The target was a DUF5666 domain-containing protein.

Target sequence: MKKFAAPLVGAVLLASFAAAPPASAETRILTGTIADNPGSKLIVKVQRVGGDPFRIKSFRFKRLSFTCFGASPPGRVNGTVGTMKVEKGPNPFDPAKRTNVYFSEDGQLTVDGKIGVFITGIINRKGTRSSGNLGISFGDGCHADRGTGFSKFNATG

Starting nanobody, numbered sequentially along its chain: QVQLQESGGGLVQAGGSLRLSCTTSGFTVRTFKVSWFRQAPGEEREFVGAIWWKTGITYYADSVKGRFTISRDNAKNTFYLQMNSLKTEDTAVYYCAANVVDLRTLEPALYWGQGTQVTVSS

Predicted structure:
């Protein structure tokens, strides 16, 4: 009663499971600097699908120097900002074109709720470079800027 | 594009109170902080206090702490400086200033109002 069984089993198993992997979101890590703030670091996690950035997963600053109005002493602070959407917006270098931009929401805080942030950013098509402006405020008027209320940032990965 | 207009200045006796207003306009910008400054004749401009737009966190110079209060009305794009227990040394031109970003160009800017005179008589 024994039939030819081995070729059938082998062919079915291999053919049935040789599917291409699905496209997936990936995270790219950009690291960078904040202008006029030596010793600080910036870490930006960019989420992409098909190589296209669509979300800032996190925006983290470390050892960011700050000063305060009044008697509060200067110091350094860390902060993590949660997700920000990436959308099409104005291209500052070519107004006839649009680029990938992201913003903090009105009144956005760091994840721990302790630092008010204001972020505007652009990110290139490949999601390998981002630049923009960072403002912070907490406590008794503590800030990290030198006159405009913002510090410029640049990150690459 | 952003216009700031102070109002509510005037003459007041020492110990009195006055409320200044700062109205912002320019709906293509996002304001994130408003500050008050003052300048007496022959003096440099002095920080008075500030408020973050959304959180409402405030900060004051030591010389006015406990006497002055900053508040906001987001529906009217208006900020207030309530000045109580006024002293002759509070006599100055008072300016509001706004830290903004232009949503079309993504450029940050600091805008100043024209100022309003406050005179405190003894």
């Amino acid at each position: 009663m024994k039939k030819f069984a081995a070729p059938l089993v082998g062919a079915v198993l291999l053919a049935s499971f040789a599917a291409a992997p699905p496209a997936s979101a990936e995270t790219r890590i950009l690291t960078g600097t904040i202008a006029d703030n030596p010793g600080s670091k910036l870490i930006v996690k960019v989420q992409r699908v098909g190589g296209d950035p669509f979300r800032i997963k996190s925006f983290r600053f470390k050892r960011l120097s700050f000063t305060c109005f009044g008697a509060s002493p200067p110091g350094r602070v860390n902060g993590t900002v949660g997700t920000m959407k990436v959308e099409k917006g104005p291209n500052p270098f070519d107004p006839a074109k649009r680029t990938n931009v992201y913003f903090s929401e009105d009144g956005q805080l760091t994840v721990d709720g302790k630092i008010g942030v204001f972020i505007t950013g652009i990110i290139n098509r490949k999601g390998t470079r981002s630049s923009g402006n960072l403002g912070i405020s907490f406590g008794d008027g503590c800030h990290a800027d030198r006159g405009t209320g913002f510090s410029k940032f640049n990150a690459t990965g | 594009q952003v216009q700031l207009q102070e109002s509510g200045g005037g003459l007041v006796q020492a110990g009195g109170s006055l409320r200044l207003s700062c109205t912002t306009s320019g709906f293509t910008v996002r304001t994130f902080k408003v500050s008050w400054f003052r300048q007496a004749p022959g003096e440099e401009r002095e920080f008075v206090g500030a408020i973050w737009w959304k959180t409402g966190i405030t900060y004051y110079a030591d010389s006015v702490k406990g006497r002055f209060t900053i508040s906001r009305d987001n529906a009217k794009n208006t900020f207030y400086l309530q000045m109580n227990s006024l002293k002759t040394e509070d006599t100055a031109v008072y300016y509001c200033a706004a830290n903004v970003v232009d949503l079309r160009t993504l450029e940050p800017a600091l805008y100043w109002g024209q100022g309003t005179q406050v005179t405190v008589s003894s």

All structures and effects on binding were computed from models of the complex, not measured.

The first mutant carried Y59K in the binder's CDR2, where the tyrosine had rested against target G141. Predicted affinity fell, and the starting design remained the parent. The mutant could not be placed reliably on the target, so its contacts were unknown, but a flexible, charged chain was probably a poor substitute for a flat ring lying against glycine.

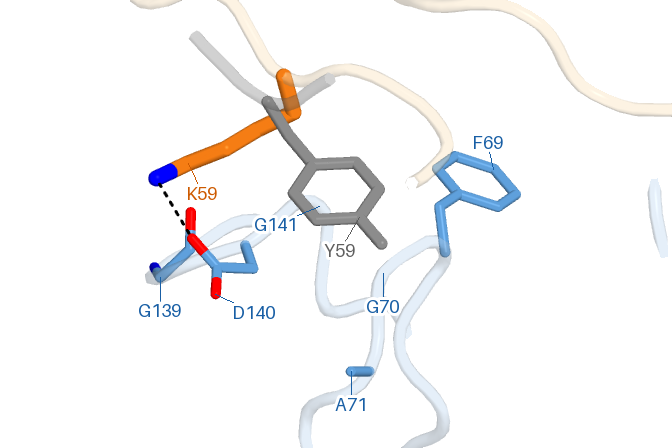
Y59K beside target F69, G70, A71 and G139 to G141, with the old side chain gray, the new one orange and target residues blue. The close-ups each come from a single predicted structure, whose polar contacts are dashed; only those that persist from model to model count as bonds in the text.

Y59F removed only the hydroxyl from that same tyrosine over target G141. Predicted affinity held about level, and the parent was retained. The phenylalanine lay against target F138, while binder R30, W52 and I57 gained contacts with target D106, V117 and L109, respectively. Set beside the lysine mutant, this suggested that the ring mattered more than its hydroxyl.

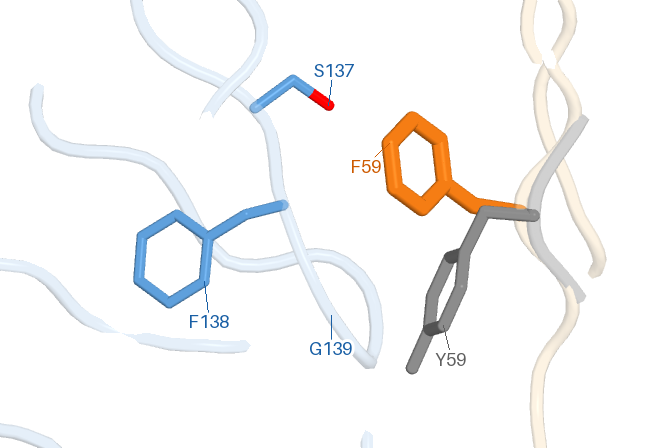
Y59F near target S137, F138 and G139, with the parent overlaid on the mutant's pose.

In CDR3, V101I lengthened a valine that touched target F118. There was little change in predicted affinity, so valine stayed. The isoleucine met target T120 instead, apparently trading one contact for another of similar worth.

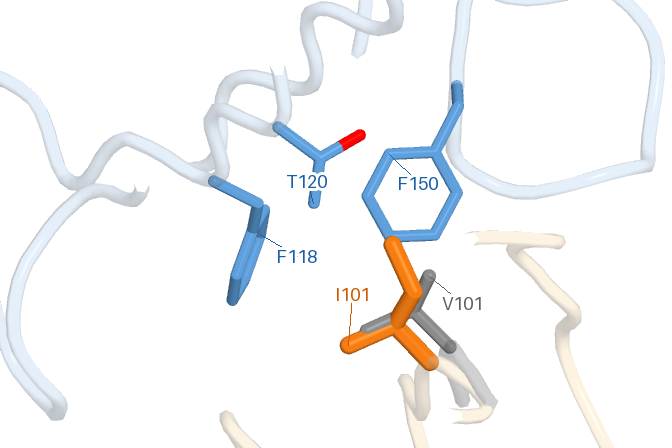
V101I with target F118, T120 and F150.

W52R replaced a CDR2 tryptophan that leaned on target S137. The edit lowered predicted affinity and was dropped. No dependable binding geometry emerged, though a plausible cost was bringing a charge against a target strand without an acidic partner in position.

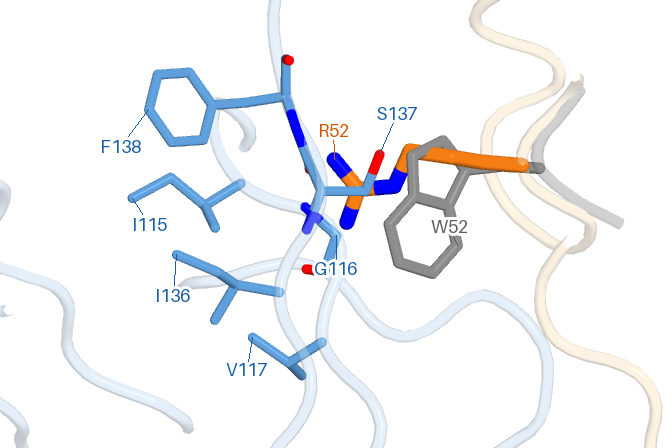
W52R overlaid on the parent's pose, with target I115 to V117 and I136 to F138.

The CDR1 edit F32K put lysine in place of a phenylalanine nestled against target F118 and F150. Predicted affinity dropped, leaving the parent in place. The mutant's position on the target was uncertain. Aromatic rings shield one another from water, and lysine presumably could not fill that role in this cluster.

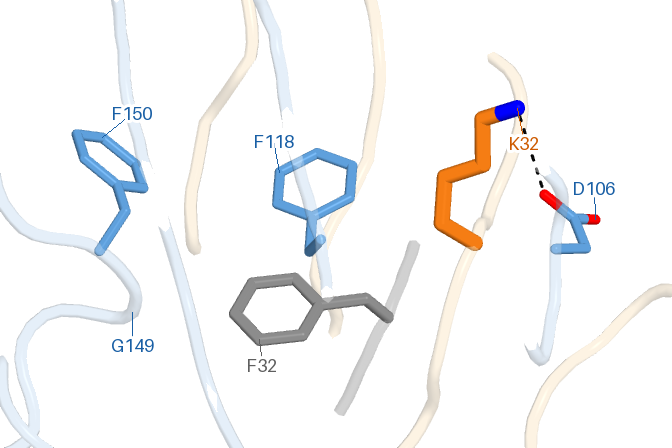
F32K with target D106, F118, G149 and F150.

T55I altered a CDR2 threonine that only grazed target G107. The mutant roughly matched the parent in predicted affinity and was not kept. Isoleucine found no lasting partner, so its extra hydrocarbon probably had nothing to cover.

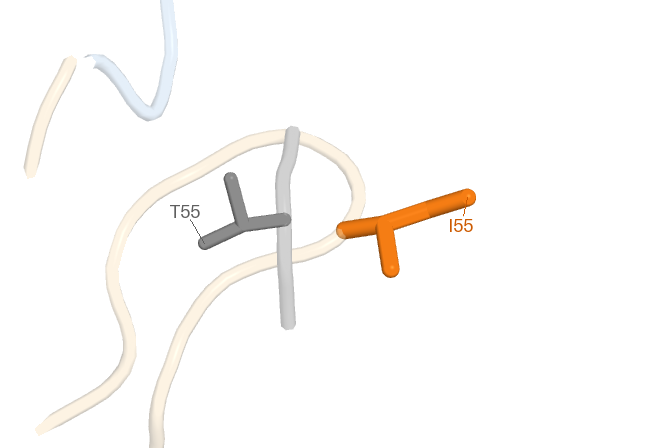
T55I with the parent overlaid on the mutant's pose and no target residue near enough to show.

A109S added a hydroxyl to a CDR3 alanine in faint contact with target T148. Predicted affinity hardly moved, and alanine remained. The serine did not engage the target consistently, as might be expected at the edge of an interface.

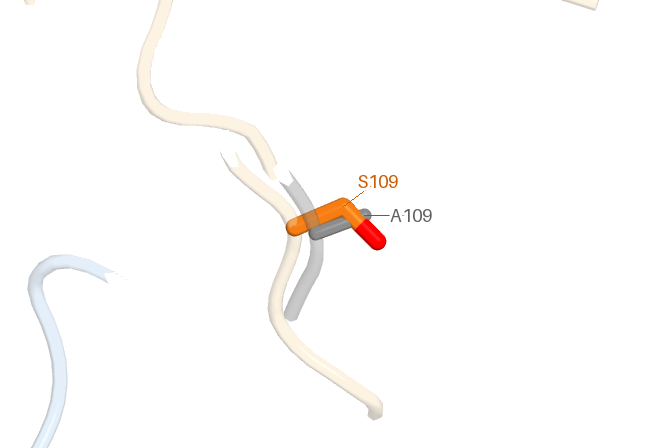
A109S, with no target residue close enough to appear.

Y59R exchanged the CDR2 tyrosine over target G141 for arginine. A fall in predicted affinity ruled the edit out, and the modelled complex was too uncertain to interpret. Both positively charged replacements had now fared worse while phenylalanine was tolerated, pointing to a preference for an uncharged aromatic ring.

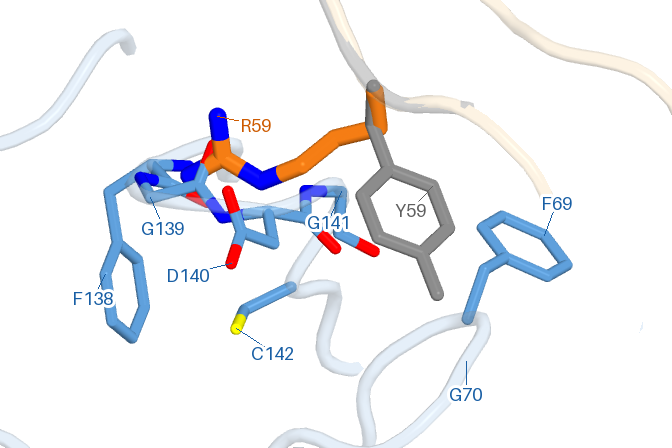
Y59R overlaid on the parent's pose, with target F69, G70 and F138 to C142.

V100P introduced proline at a CDR3 valine that brushed target F150. Predicted affinity declined, so the parent stood. The mutant had no well-defined placement. Since valine had contributed little direct contact, the cause may have lain in the loop itself, where proline would restrict the backbone and remove an amide hydrogen.

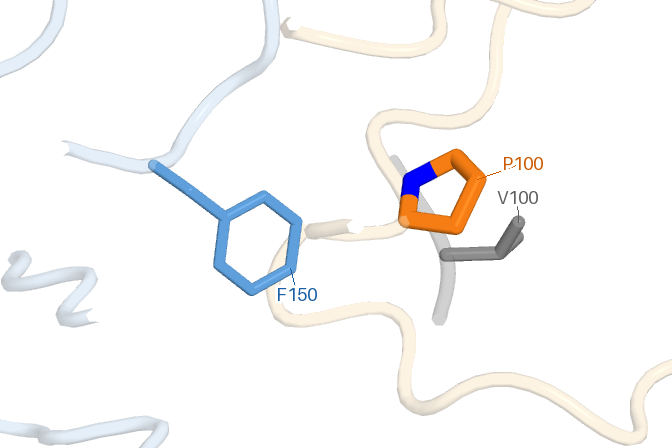
V100P overlaid on the parent's pose, beside target F150.

W53G removed the whole side chain of a CDR2 tryptophan that had no persistent contact with the target. Predicted affinity rose, and this mutant became the parent. The glycine lightly touched target D106 and G107. Binder W52 also gained contact with target V117, and binder Y59 formed a hydrogen bond to the backbone of target S137. Less bulk or a freer backbone may have let the rest of CDR2 settle more closely.

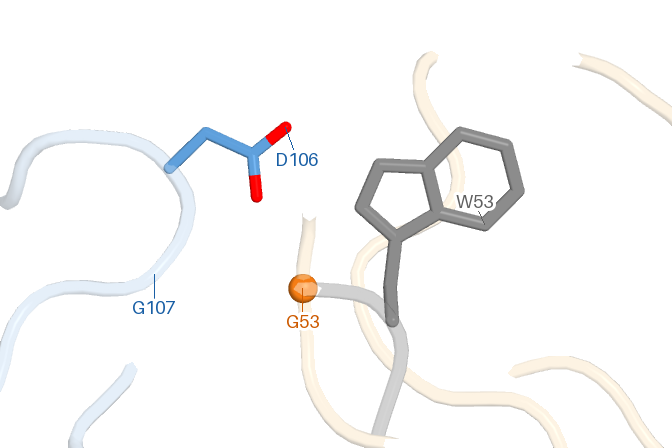
W53G beside target D106 and G107.

On this new parent, P108N replaced a CDR3 proline seated against target F118, N133 and F150. Predicted affinity went down, and proline was retained. Modelling gave no trustworthy arrangement for the mutant. Proline's rigid, nonpolar ring probably both shaped the loop and suited the target's phenylalanines, jobs for which polar asparagine was ill equipped.

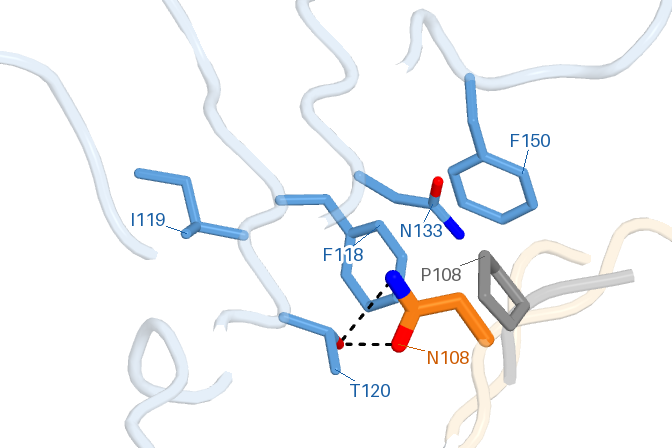
P108N with target F118, I119, T120, N133 and F150.

W52L put leucine in place of the CDR2 tryptophan, which in this parent spread across target G107, G116, V117, F118 and S137. Predicted affinity rose sharply, and the edit joined W53G in the parent. Leucine itself only skimmed target G107, G116 and S137, but binder R30, T55 and V101 gained contacts with target D106, G107 and T120, respectively. Binder E107 lost its salt bridge to target K152, and binder P108 lost contact with target F118.

The contacts alone did not explain so large a gain. One reading was that a smaller nonpolar residue let the surrounding loops seat better, whereas the arginine tried earlier, with W53 still present, had been both long and charged. A residue that touched much of the target was not necessarily the best fit.

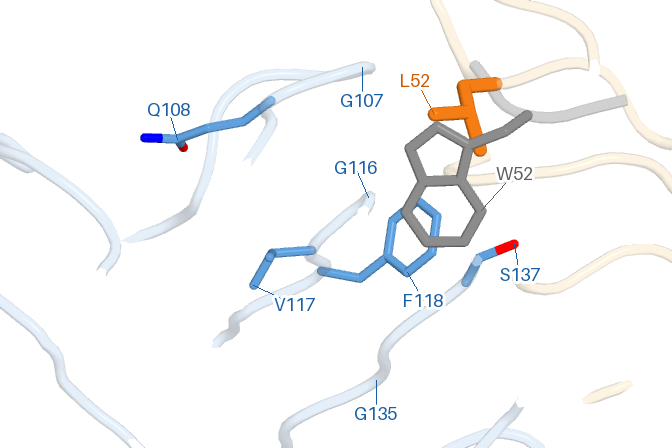
W52L with target G107, Q108, G116 to F118, G135 and S137.

I57M changed a CDR2 isoleucine lying against target L109. With predicted affinity essentially unchanged, the edit was left behind. Methionine met the same leucine, suggesting that either nonpolar shape could serve there.

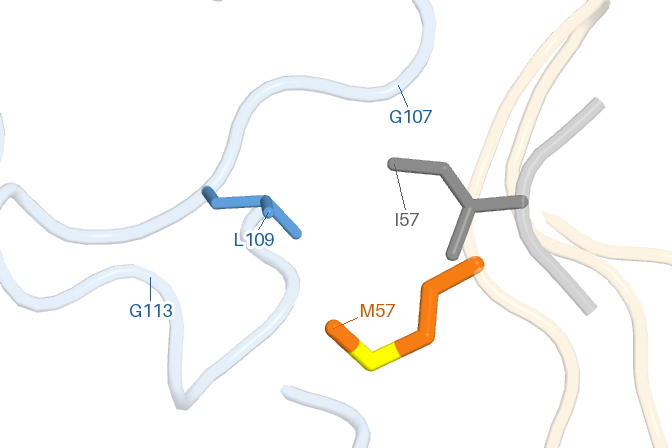
I57M with target G107, L109 and G113.

The next mutant combined K33Q in CDR1 with K54R in CDR2. Binder K33 had pressed against target S137 and hydrogen-bonded to it, while binder K54 had lain against target D106. Together the edits raised predicted affinity, and both were carried forward. Q33 kept the hydrogen bond without the close packing, and R54 stayed against target D106. Glutamine may have supplied the bond without the cost of partly burying a charge, and arginine's broad, positive end may have suited the aspartate. Neither edit was tested alone, so the gain belonged to the pair.

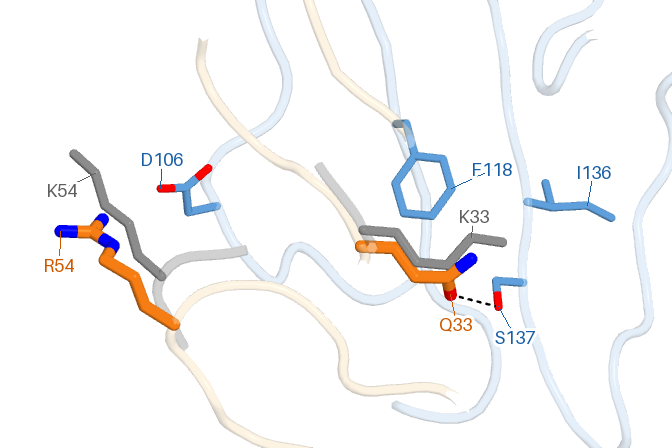
K33Q and K54R with target D106, F118, I136 and S137.

Q33P and L110M were also made together, replacing the CDR1 glutamine bonded to target S137 and a CDR3 leucine resting on target T148. Predicted affinity fell steeply, and neither edit was kept. The prediction did not settle on a credible complex. Proline could not have reproduced glutamine's side-chain hydrogen bond and might have distorted the backbone, but its effect could not be separated from that of the methionine.

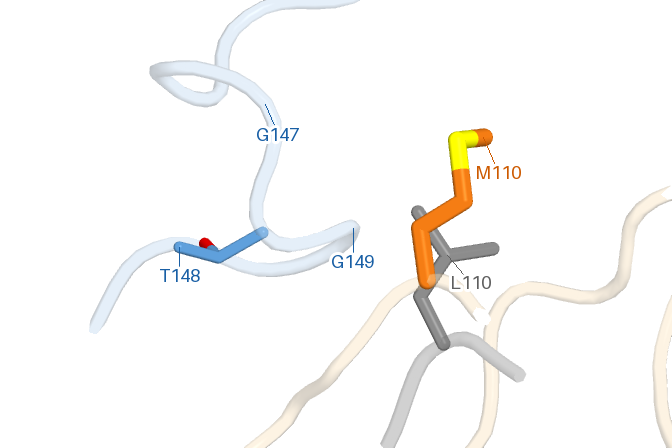
L110M with target G147, T148 and G149.

The best design overall carried K33Q, W52L, W53G and K54R, and its predicted affinity was far above that of the start.

Final sequence: QVQLQESGGGLVQAGGSLRLSCTTSGFTVRTFQVSWFRQAPGEEREFVGAILGRTGITYYADSVKGRFTISRDNAKNTFYLQMNSLKTEDTAVYYCAANVVDLRTLEPALYWGQGTQVTVSS

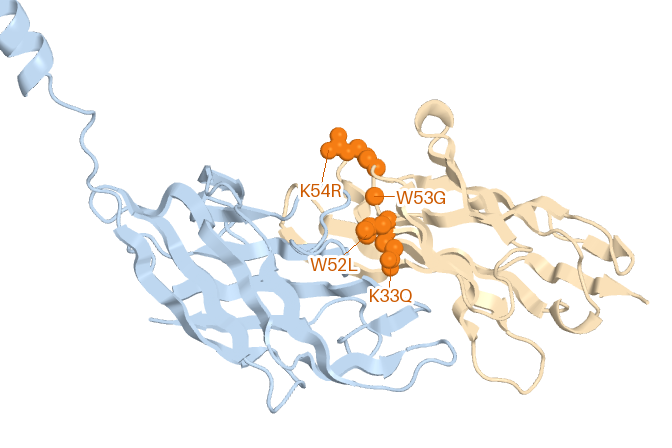
The whole final complex, with the target pale blue, the binder pale orange and side chains that differ from the start as orange spheres.

In the confidently modelled final complex, the binder covered several of the target's aromatic rings with nonpolar side chains. The predictions favored phenylalanine at binder position 32, against target F118 and F150, and proline at 108, against target N133 and F150. They also favored an aromatic ring at 59, beside target S137 and F138. Framework residues F37 and F47 of the binder covered target F69, and binder L106 met target P90, P92 and F103, although no mutant tested those positions.

In CDR2, the predictions favored less bulk: a medium-sized nonpolar residue at 52, against target G116, with glycine next to it at 53. Among the polar contacts, they favored the combination of a neutral hydrogen-bonding residue at binder 33 for target S137 and arginine at binder 54 for target D106. Binder positions 55, 57, 101 and 109 tolerated the modest edits tried without benefiting from them. The choices to avoid, by these predictions, were positive charge at binder 32, 52 or 59, tryptophan at 52 or 53, asparagine at 108, and proline at 100 and possibly at 33.